# Reshaping a minibinder against a bacterial GNAT acetyltransferase

The starting design was a helical minibinder of 63 residues, set against a bacterial acetyltransferase (GNAT) domain protein. Every structure and binding outcome described here was computed, and none was measured.

Target sequence: MWQPPRIETKRLVLREVRLSDKDAVFEYGKKPHISKYTLWEPHETVEDSVDFIEKYAFSNYEQQVPEPFAITLKGDDRLIGCVGCFWVSTKNKCMELAYVLNDDFWGKGIVVEAAQEVVSYCFENFDIERIQCRCKAENIQSERVMQKLGFKYEGLLRNEIYHRGKHWDMKYYSILRSEVK

Starting design: MITEEEFIAVAKRLIELAQSDDPADRKLAKRLLRLALDYSPKAFFEYLQQNGSVDVFRIVFGT

Predicted complex (target, then binder):
């Protein structure tokens, strides 16, 4: 089965997610505040984290889609978060960037460092013209990540997503192939 | 493993259930997503793209 490559940054190693990561995924996945603005619900047992690995990650890898990379620190192979791109439309040559980080590691620029490499990798290895990223309008931390990555703001889609009993406004950002060196 | 006709019915139902916040619907969506992936991950991802429903997968199994 295809898997995303190993990519090293200044502080990080990005690699495929493995079944041995289940406890590390559960560590952040069980925390309600990490999923406050996501579409997925907090993991109730480690089996929810195994489903994420076996059903979500491995299915994407079977389709040669780099969603997700595991984020690890150099010298410590423990998964601390995930980052990757998935297809929005192969016809329109558009992927979407997604990320999550264990809150123990927030405020250190880790998501930006990891996502910069994933964006470059995706433009080099996939026939895409555009990578989009979006967040619930209240998710200021995620919006700041997009801004630091150099994504350009495109607008607010009002009431775009119904989730957890209410409609959410979604902010859209994107970066184009012509904008990446 | 399900048939192609059953796969199409499952995929349509998944898209409907992904719009629900009812816990019973989420549990059913999780089971149906397993069936769709067991049939063919490729067919399922193509179906989602064609129907503008790529979020279904992340709603059910993502982080």
């Amino acid at each position: 089965m295809w898997q995303p490559p190993r990519i090293e940054t200044k502080r990080l190693v990005l690699r495929e997610v493995r079944l041995s990561d289940k406890d590390a995924v559960f560590e952040y996945g069980k925390k309600p505040h990490i999923s406050k603005y996501t579409l997925w619900e907090p993991h109730e047992t480690v089996e929810d984290s195994v489903d994420f690995i076996e059903k979500y990650a491995f299915s994407n890898y079977e389709q040669q889609v780099p969603e997700p990379f595991a984020i690890t620190l150099k010298g410590d192979d423990r998964l601390i978060g995930c980052v990757g791109c998935f297809w929005v439309s192969t016809k329109n040559k558009c992927m979407e960037l997604a990320y999550v980080l264990n809150d123990d590691f927030w405020g250190k620029g880790i998501v930006v460092e990891a996502a910069q490499e994933v964006v470059s990798y995706c433009f080099e290895n996939f026939d895409i013209e555009r990578i989009q990223c979006r967040c619930k309008a209240e998710n200021i931390q995620s919006e700041r990540v997009m801004q630091k990555l150099g994504f350009k703001y495109e607008g607010l889609l009002r009431n775009e997503i119904y989730h957890r009993g209410k409609h959410w406004d979604m902010k859209y950002y994107s970066i184009l192939r012509s904008e990446v060196k | 493993m399900i048939t192609e006709e059953e796969f199409i019915a499952v995929a349509k139902r998944l898209i409907e259930l992904a719009q629900s916040d009812d816990p019973a619907d989420r549990k059913l969506a999780k089971r149906l997503l397993r069936l769709a992936l067991d049939y063919s991950p490729k067919a399922f991802f193509e179906y989602l793209q064609q129907n503008g429903s790529v979020d279904v997968f992340r709603i059910v199994f993502g982080t």

The binder's second helix formed salt bridges from Lys30 and Arg34 to target Asp48 and Asp51. Binder Leu37, Pro41, Lys42, Phe45, Phe57 and Phe61 lay along the target's helical surface between Asp51 and Gln63. Binder Gln49, Asp55 and Arg58 reached toward the target's strands and nearby loops, while binder Asp21 and Thr63 also met target loops.

## 1. F45T and T63F

Once F45T and T63F were introduced, the design became a weaker predicted binder. Binder Phe45, on helix 3, had rested against target Ser59, Asn60 and Gln63. The terminal Thr63 had touched target Trp40 and Phe52, with a backbone hydrogen bond to Trp40.

The candidate could not be placed reliably. Losing a broad ring or crowding the terminus might each have hurt, but the two effects could not be separated.

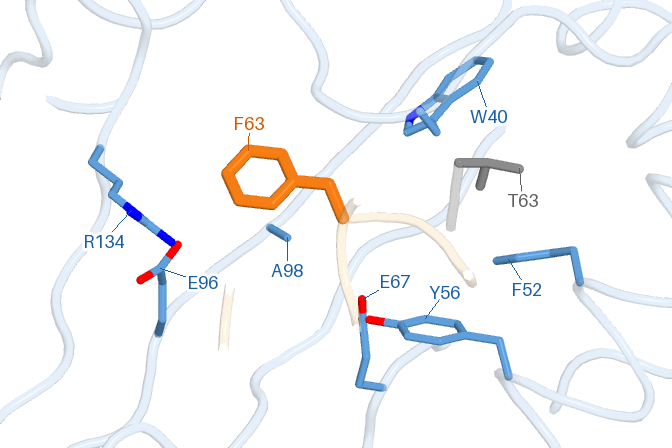
T63F laid onto the earlier pose near target Trp40 and Phe52, with the old side chain gray, the new one orange and target residues blue. Here and below, any dashes link polar atoms that lie close in one sampled model; the text goes by what most predictions agree on, which may be fewer bonds.

## 2. F45Y and D55E

Two changes were made to the starting design, F45Y and D55E, and the predicted outcome for binding was a decline. Binder Asp55, on helix 4, had paired with target Arg134 and touched Leu39. Glutamate keeps that charge but reaches farther, while tyrosine adds a hydroxyl to the ring at binder position 45. No dependable pose emerged to show which conservative swap fitted poorly.

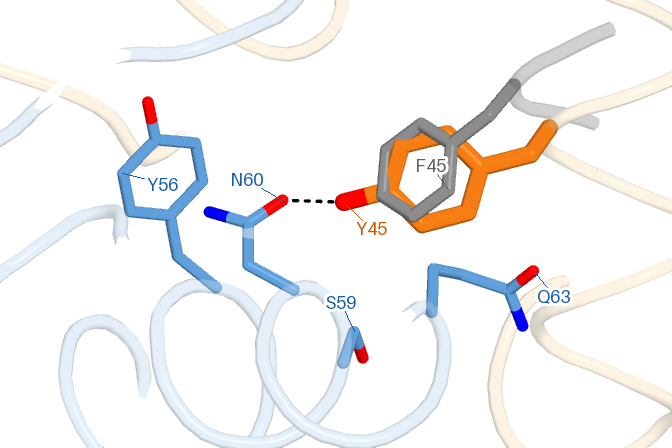
F45Y beside target Tyr56, Ser59, Asn60 and Gln63.

## 3. F57Y

In terms of predicted binding, F57Y made the candidate inferior to the best design so far. Binder Phe57, on helix 4, had leaned on target Lys55 and Tyr56. The tyrosine's placement was uncertain, but its hydroxyl was the only addition. It may have lacked room, or shed water without finding a hydrogen-bond partner.

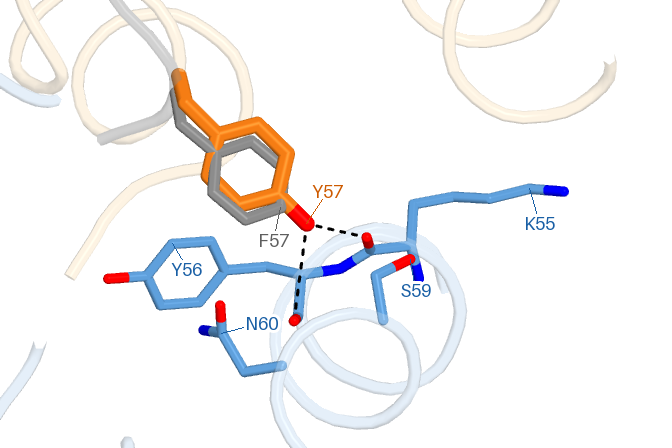
F57Y beside target Lys55, Tyr56, Ser59 and Asn60.

## 4. D21T and K42S

As a result of D21T and K42S, computed affinity fell. Binder Asp21, in a loop, had touched target Arg164 and hydrogen-bonded to the backbone of Gly165, while binder Lys42 had lain against target Gln63. Removing a negative charge near arginine or shortening the lysine could have been costly, though the new complex was too uncertain to tell.

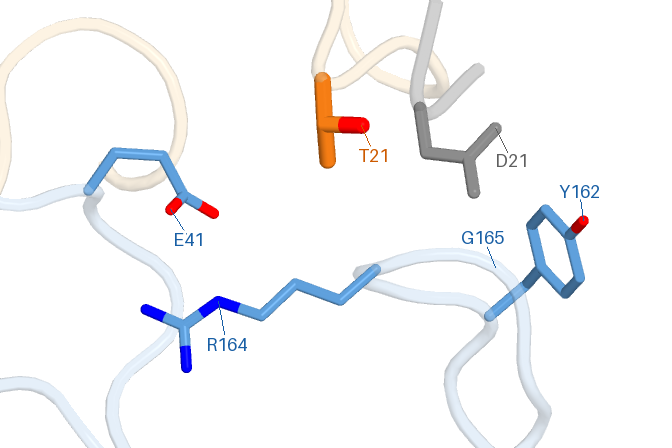
D21T near target Tyr162, Arg164 and Gly165.

## 5. D55Q and T63Q

With D55Q and T63Q in place, the design was predicted to bind neither more tightly nor more weakly. Neutral glutamine could not keep binder Asp55's salt bridge to target Arg134, and the second swap lengthened the terminal side chain. Without a trustworthy pose, the contacts could not explain the tie. The starting design stayed.

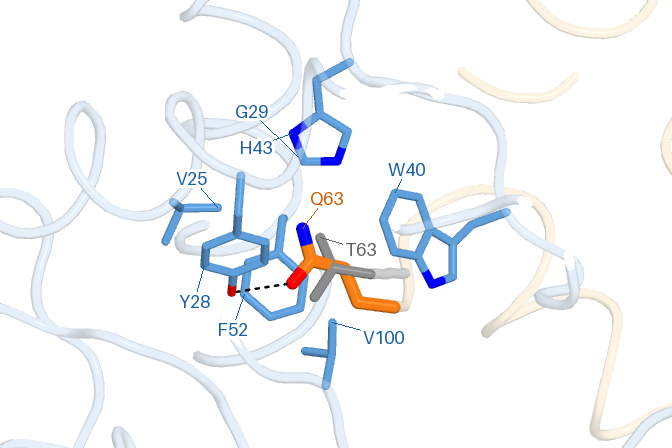
T63Q among target Tyr28, Trp40, His43 and Phe52.

## 6. F57Y and F61W

The binder received F57Y and F61W, and modelled binding declined. Binder Phe61 had sat one helical turn from Phe57, against target Asp51 and Lys55. Tryptophan demands more room, but its position here was unresolved. Because F57Y had already been unfavorable alone, this candidate showed only that F61W did not rescue it.

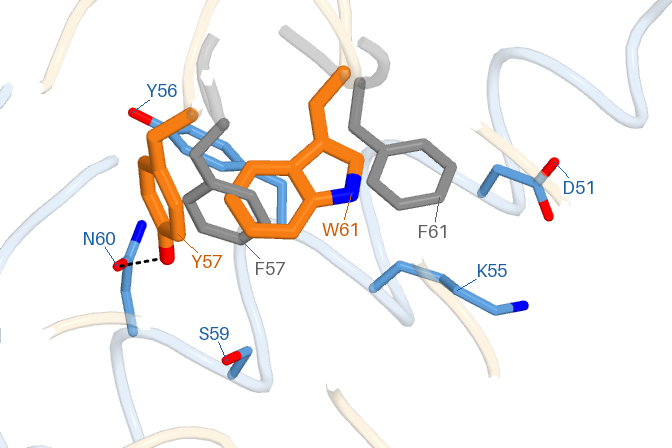
F61W and F57Y beside target Asp51, Lys55 and Tyr56.

## 7. K42G and F45Y

K42G with F45Y was expected to leave the binder inferior to the best design so far. Both original residues had touched target Gln63 from helix 3, and no convincing arrangement was found for their replacements. Glycine removes the side chain and tends to loosen helices. F45Y had now appeared in two unfavorable pairs, which cast suspicion on it without isolating it.

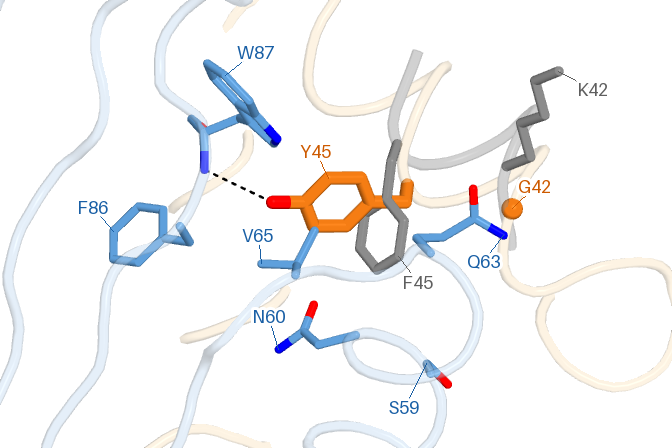
F45Y and K42G near target Ser59, Asn60 and Gln63.

## 8. T63G

As a result of T63G, a great deal of predicted affinity was gained. Binder residue 63 gave up its contacts with target Trp40 and Phe52, and its backbone hydrogen-bonded to target Tyr28 instead. The backbone of binder Gly62 gained a hydrogen bond to target His43. Elsewhere, binder Phe57 picked up target Ser59, and binder Lys42 left target Gln63.

Glycine's small size and flexibility probably let the tail settle where its backbone could do the bonding. This candidate became the best design so far.

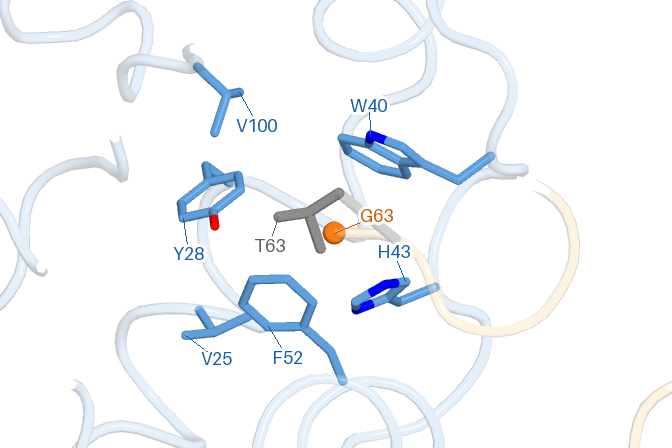
T63G among target Tyr28, Trp40, His43 and Phe52.

## 9. P41V

Once P41V was added to the Gly63 design, it became a far weaker predicted binder. Binder Pro41, on helix 3, had rested on target Gln63, and the valine variant had no reliable pose. Proline restrains the backbone, so this particular sequence may have depended on that restraint. The swap was not kept.

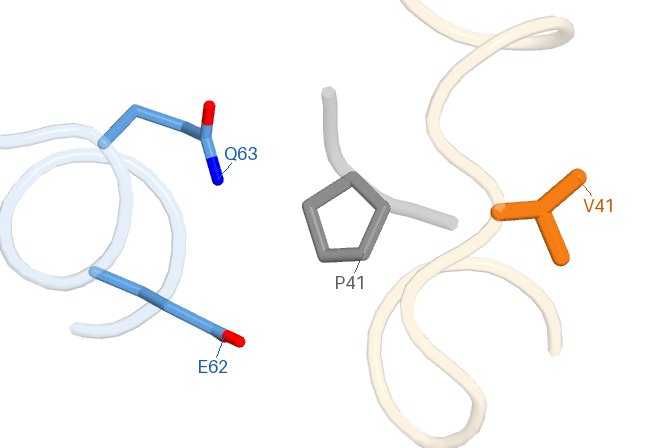
P41V laid onto the earlier pose beside target Glu62 and Gln63.

## 10. P41V and F45L

P41V and F45L were made together, and the computed outcome was a steep decline in binding. Binder Phe45 had covered target Ser59 and Gln63, a surface that leucine might match less well than a flat ring. The placement was again uncertain, however, and P41V alone had caused a large drop, so leucine's own effect remained unknown.

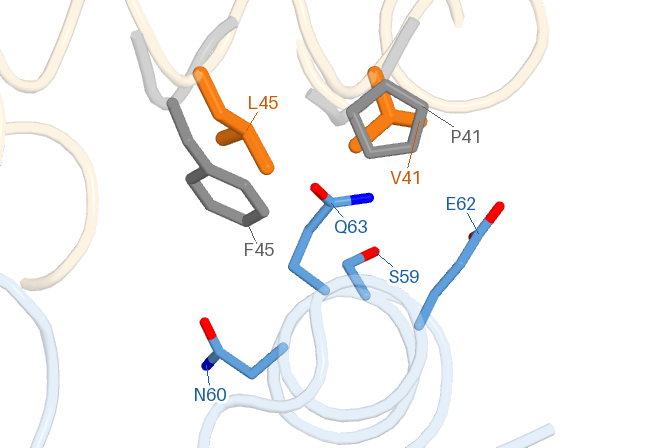
F45L and P41V laid onto the earlier pose near target Ser59, Asn60, Glu62 and Gln63.

## 11. A9E and F57L

In terms of modelled binding, A9E and F57L left the candidate on par with the best design so far. Binder position 9, on helix 1, made no lasting target contact in either form. Binder Leu57 kept target Tyr56 but lost Lys55 and Ser59, while binder Phe45 regained target Asn60. A smaller nonpolar side chain thus seemed tolerable at position 57, at least in this pairing. Neither swap was carried forward.

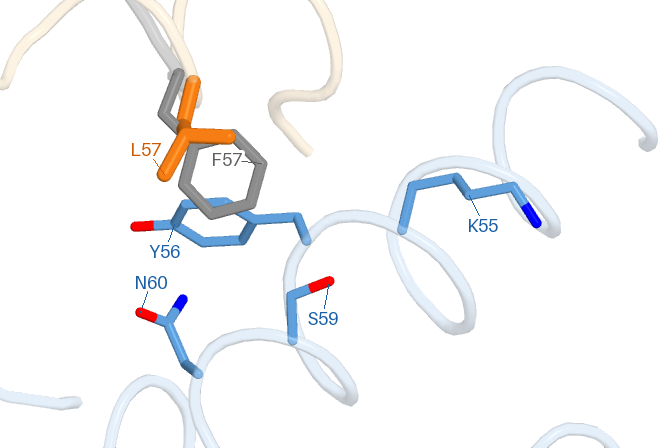
F57L beside target Lys55, Tyr56 and Ser59.

## 12. K30T and Q49K

Through K30T and Q49K, predicted affinity was lost. Binder Lys30 had formed a salt bridge with target Asp48, and binder Gln49 had touched target Val88 and hydrogen-bonded to both the backbone and side chain of Thr90. Neither replacement held a steady contact.

Binder Gln19 took over from Asp21 at target Arg164 and Gly165, and binder Pro41 left target Gln63. The lost polar pairings plausibly outweighed the new contacts, though neither swap was tested alone.

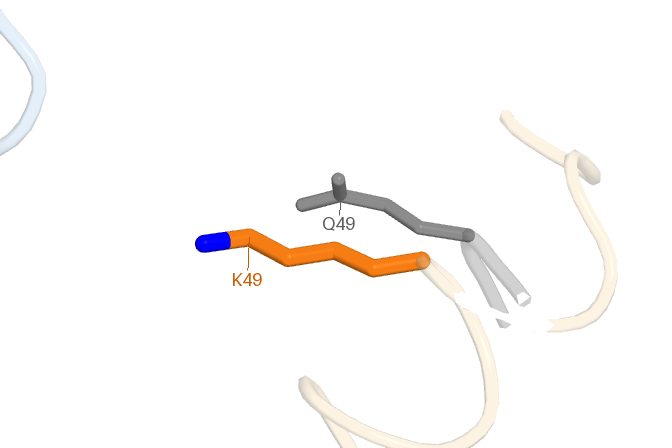
Q49K with the old binder laid onto the new pose and no target residue close enough to draw.

## 13. A11M and S53A

Once A11M and S53A were introduced, the design became a far tighter predicted binder. Neither binder position, on helices 1 and 4 respectively, steadily touched the target before or after. Binder Pro41 lost its contact with target Gln63, and binder Asp55 drew near the likewise negative target Glu96.

These contacts did not explain the gain. Methionine may have improved the binder's internal packing, and alanine favors helices more than serine does. Both swaps joined T63G in the best design so far.

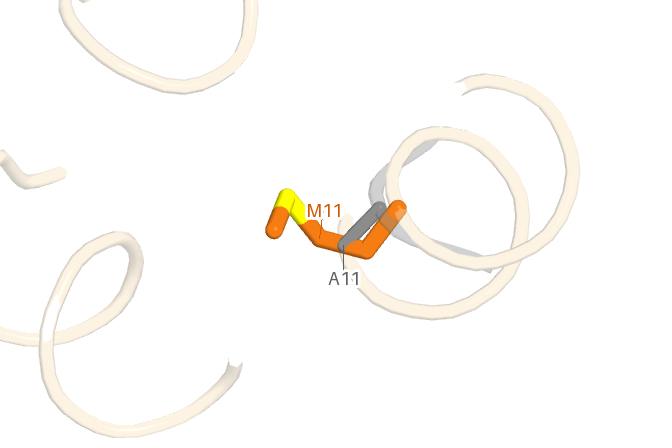
A11M, with no target residue close enough to draw.

## 14. L28E and P41V

The binder was given L28E and P41V, and the predicted outcome was an improvement. Binder Pro41 had by now only grazed target Glu62 and Gln63, whereas Val41 nestled against both and against Ser59. Binder position 28, on helix 2, had no stable contact either way. Binder Leu37 shifted from target Ser59 to Lys55, and target Glu96 lost both its unfavorable closeness to binder Asp55 and its salt bridge with binder Arg58.

Valine had been strongly unfavorable earlier, so its effect apparently depended on context, whether from Met11, Ala53 or the accompanying Glu28. Both swaps were kept.

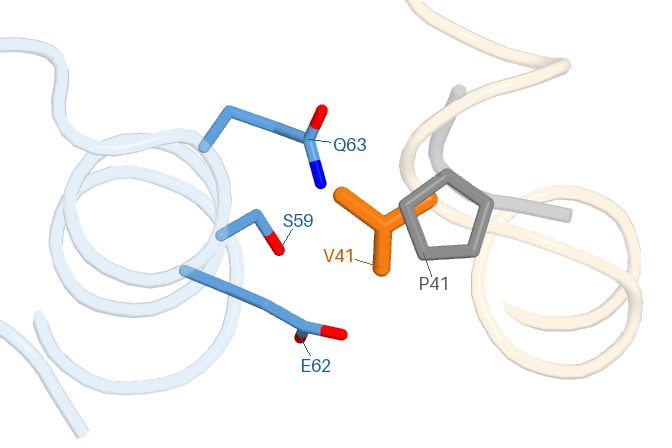
P41V beside target Ser59, Glu62 and Gln63.

## 15. L37S and R58Q

For predicted binding, L37S and R58Q made the candidate inferior to the best design so far. Binder Leu37 had pressed against target Lys55, which serine only brushed. Binder Arg58 had lain on target Tyr56 and Phe86, whereas glutamine made only glancing contacts.

Binder Asp38 gained a salt bridge to target Lys55, but binder Asp55 again approached target Glu96. Lost packing probably mattered more than relieving the repulsion between binder Arg58 and target Arg134. Neither swap was kept.

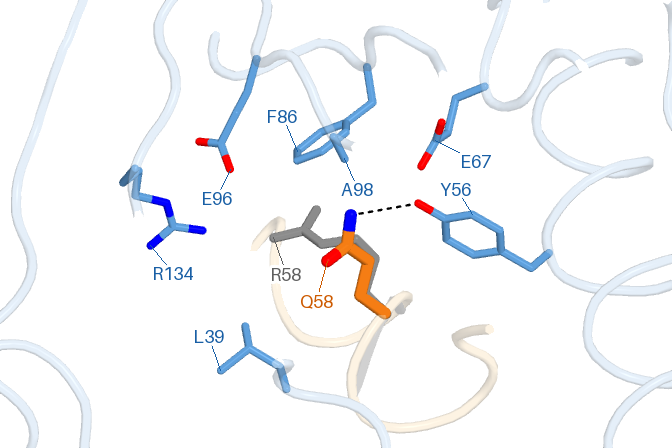
R58Q among target Tyr56, Glu67, Phe86 and Arg134.

## The best design and what the target favors

Candidate 14 was the best overall. It carried A11M, L28E, P41V, S53A and T63G, and was predicted to bind far better than the start, with a confidently modelled interface.

Final design: MITEEEFIAVMKRLIELAQSDDPADRKEAKRLLRLALDYSVKAFFEYLQQNGAVDVFRIVFGG

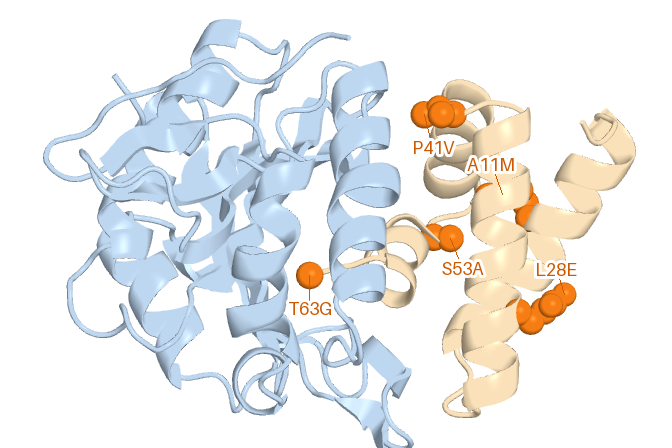
The whole final complex, with the target pale blue, the binder pale orange and side chains that differ from the start as orange spheres.

The predictions favored a nonpolar binder face of Leu37, Val41, Phe45, Phe57 and Phe61 along the target's helical surface, with the long Arg58 against target Tyr56 and Phe86. Around it sat polar partners: binder Lys30, Arg34 and Arg26 for target Asp48, Asp51 and Glu41, binder Asp55 for target Arg134, binder Gln49 for target Thr90, and binder Asp21 for the backbone of target Arg164 and Gly165.

Glycine at binder position 63 was the clearest single preference, leaving the tail's backbone to bond with target Tyr28 and His43. Met11 and Ala53 were favored as a pair despite making no steady contact, and Val41 only alongside them and Glu28. The predictions argued against tyrosine at binder position 57 and, less certainly because the swaps came in pairs, against replacing Phe45, trimming Leu37 and Arg58, or giving up Asp21, Lys30 and Gln49.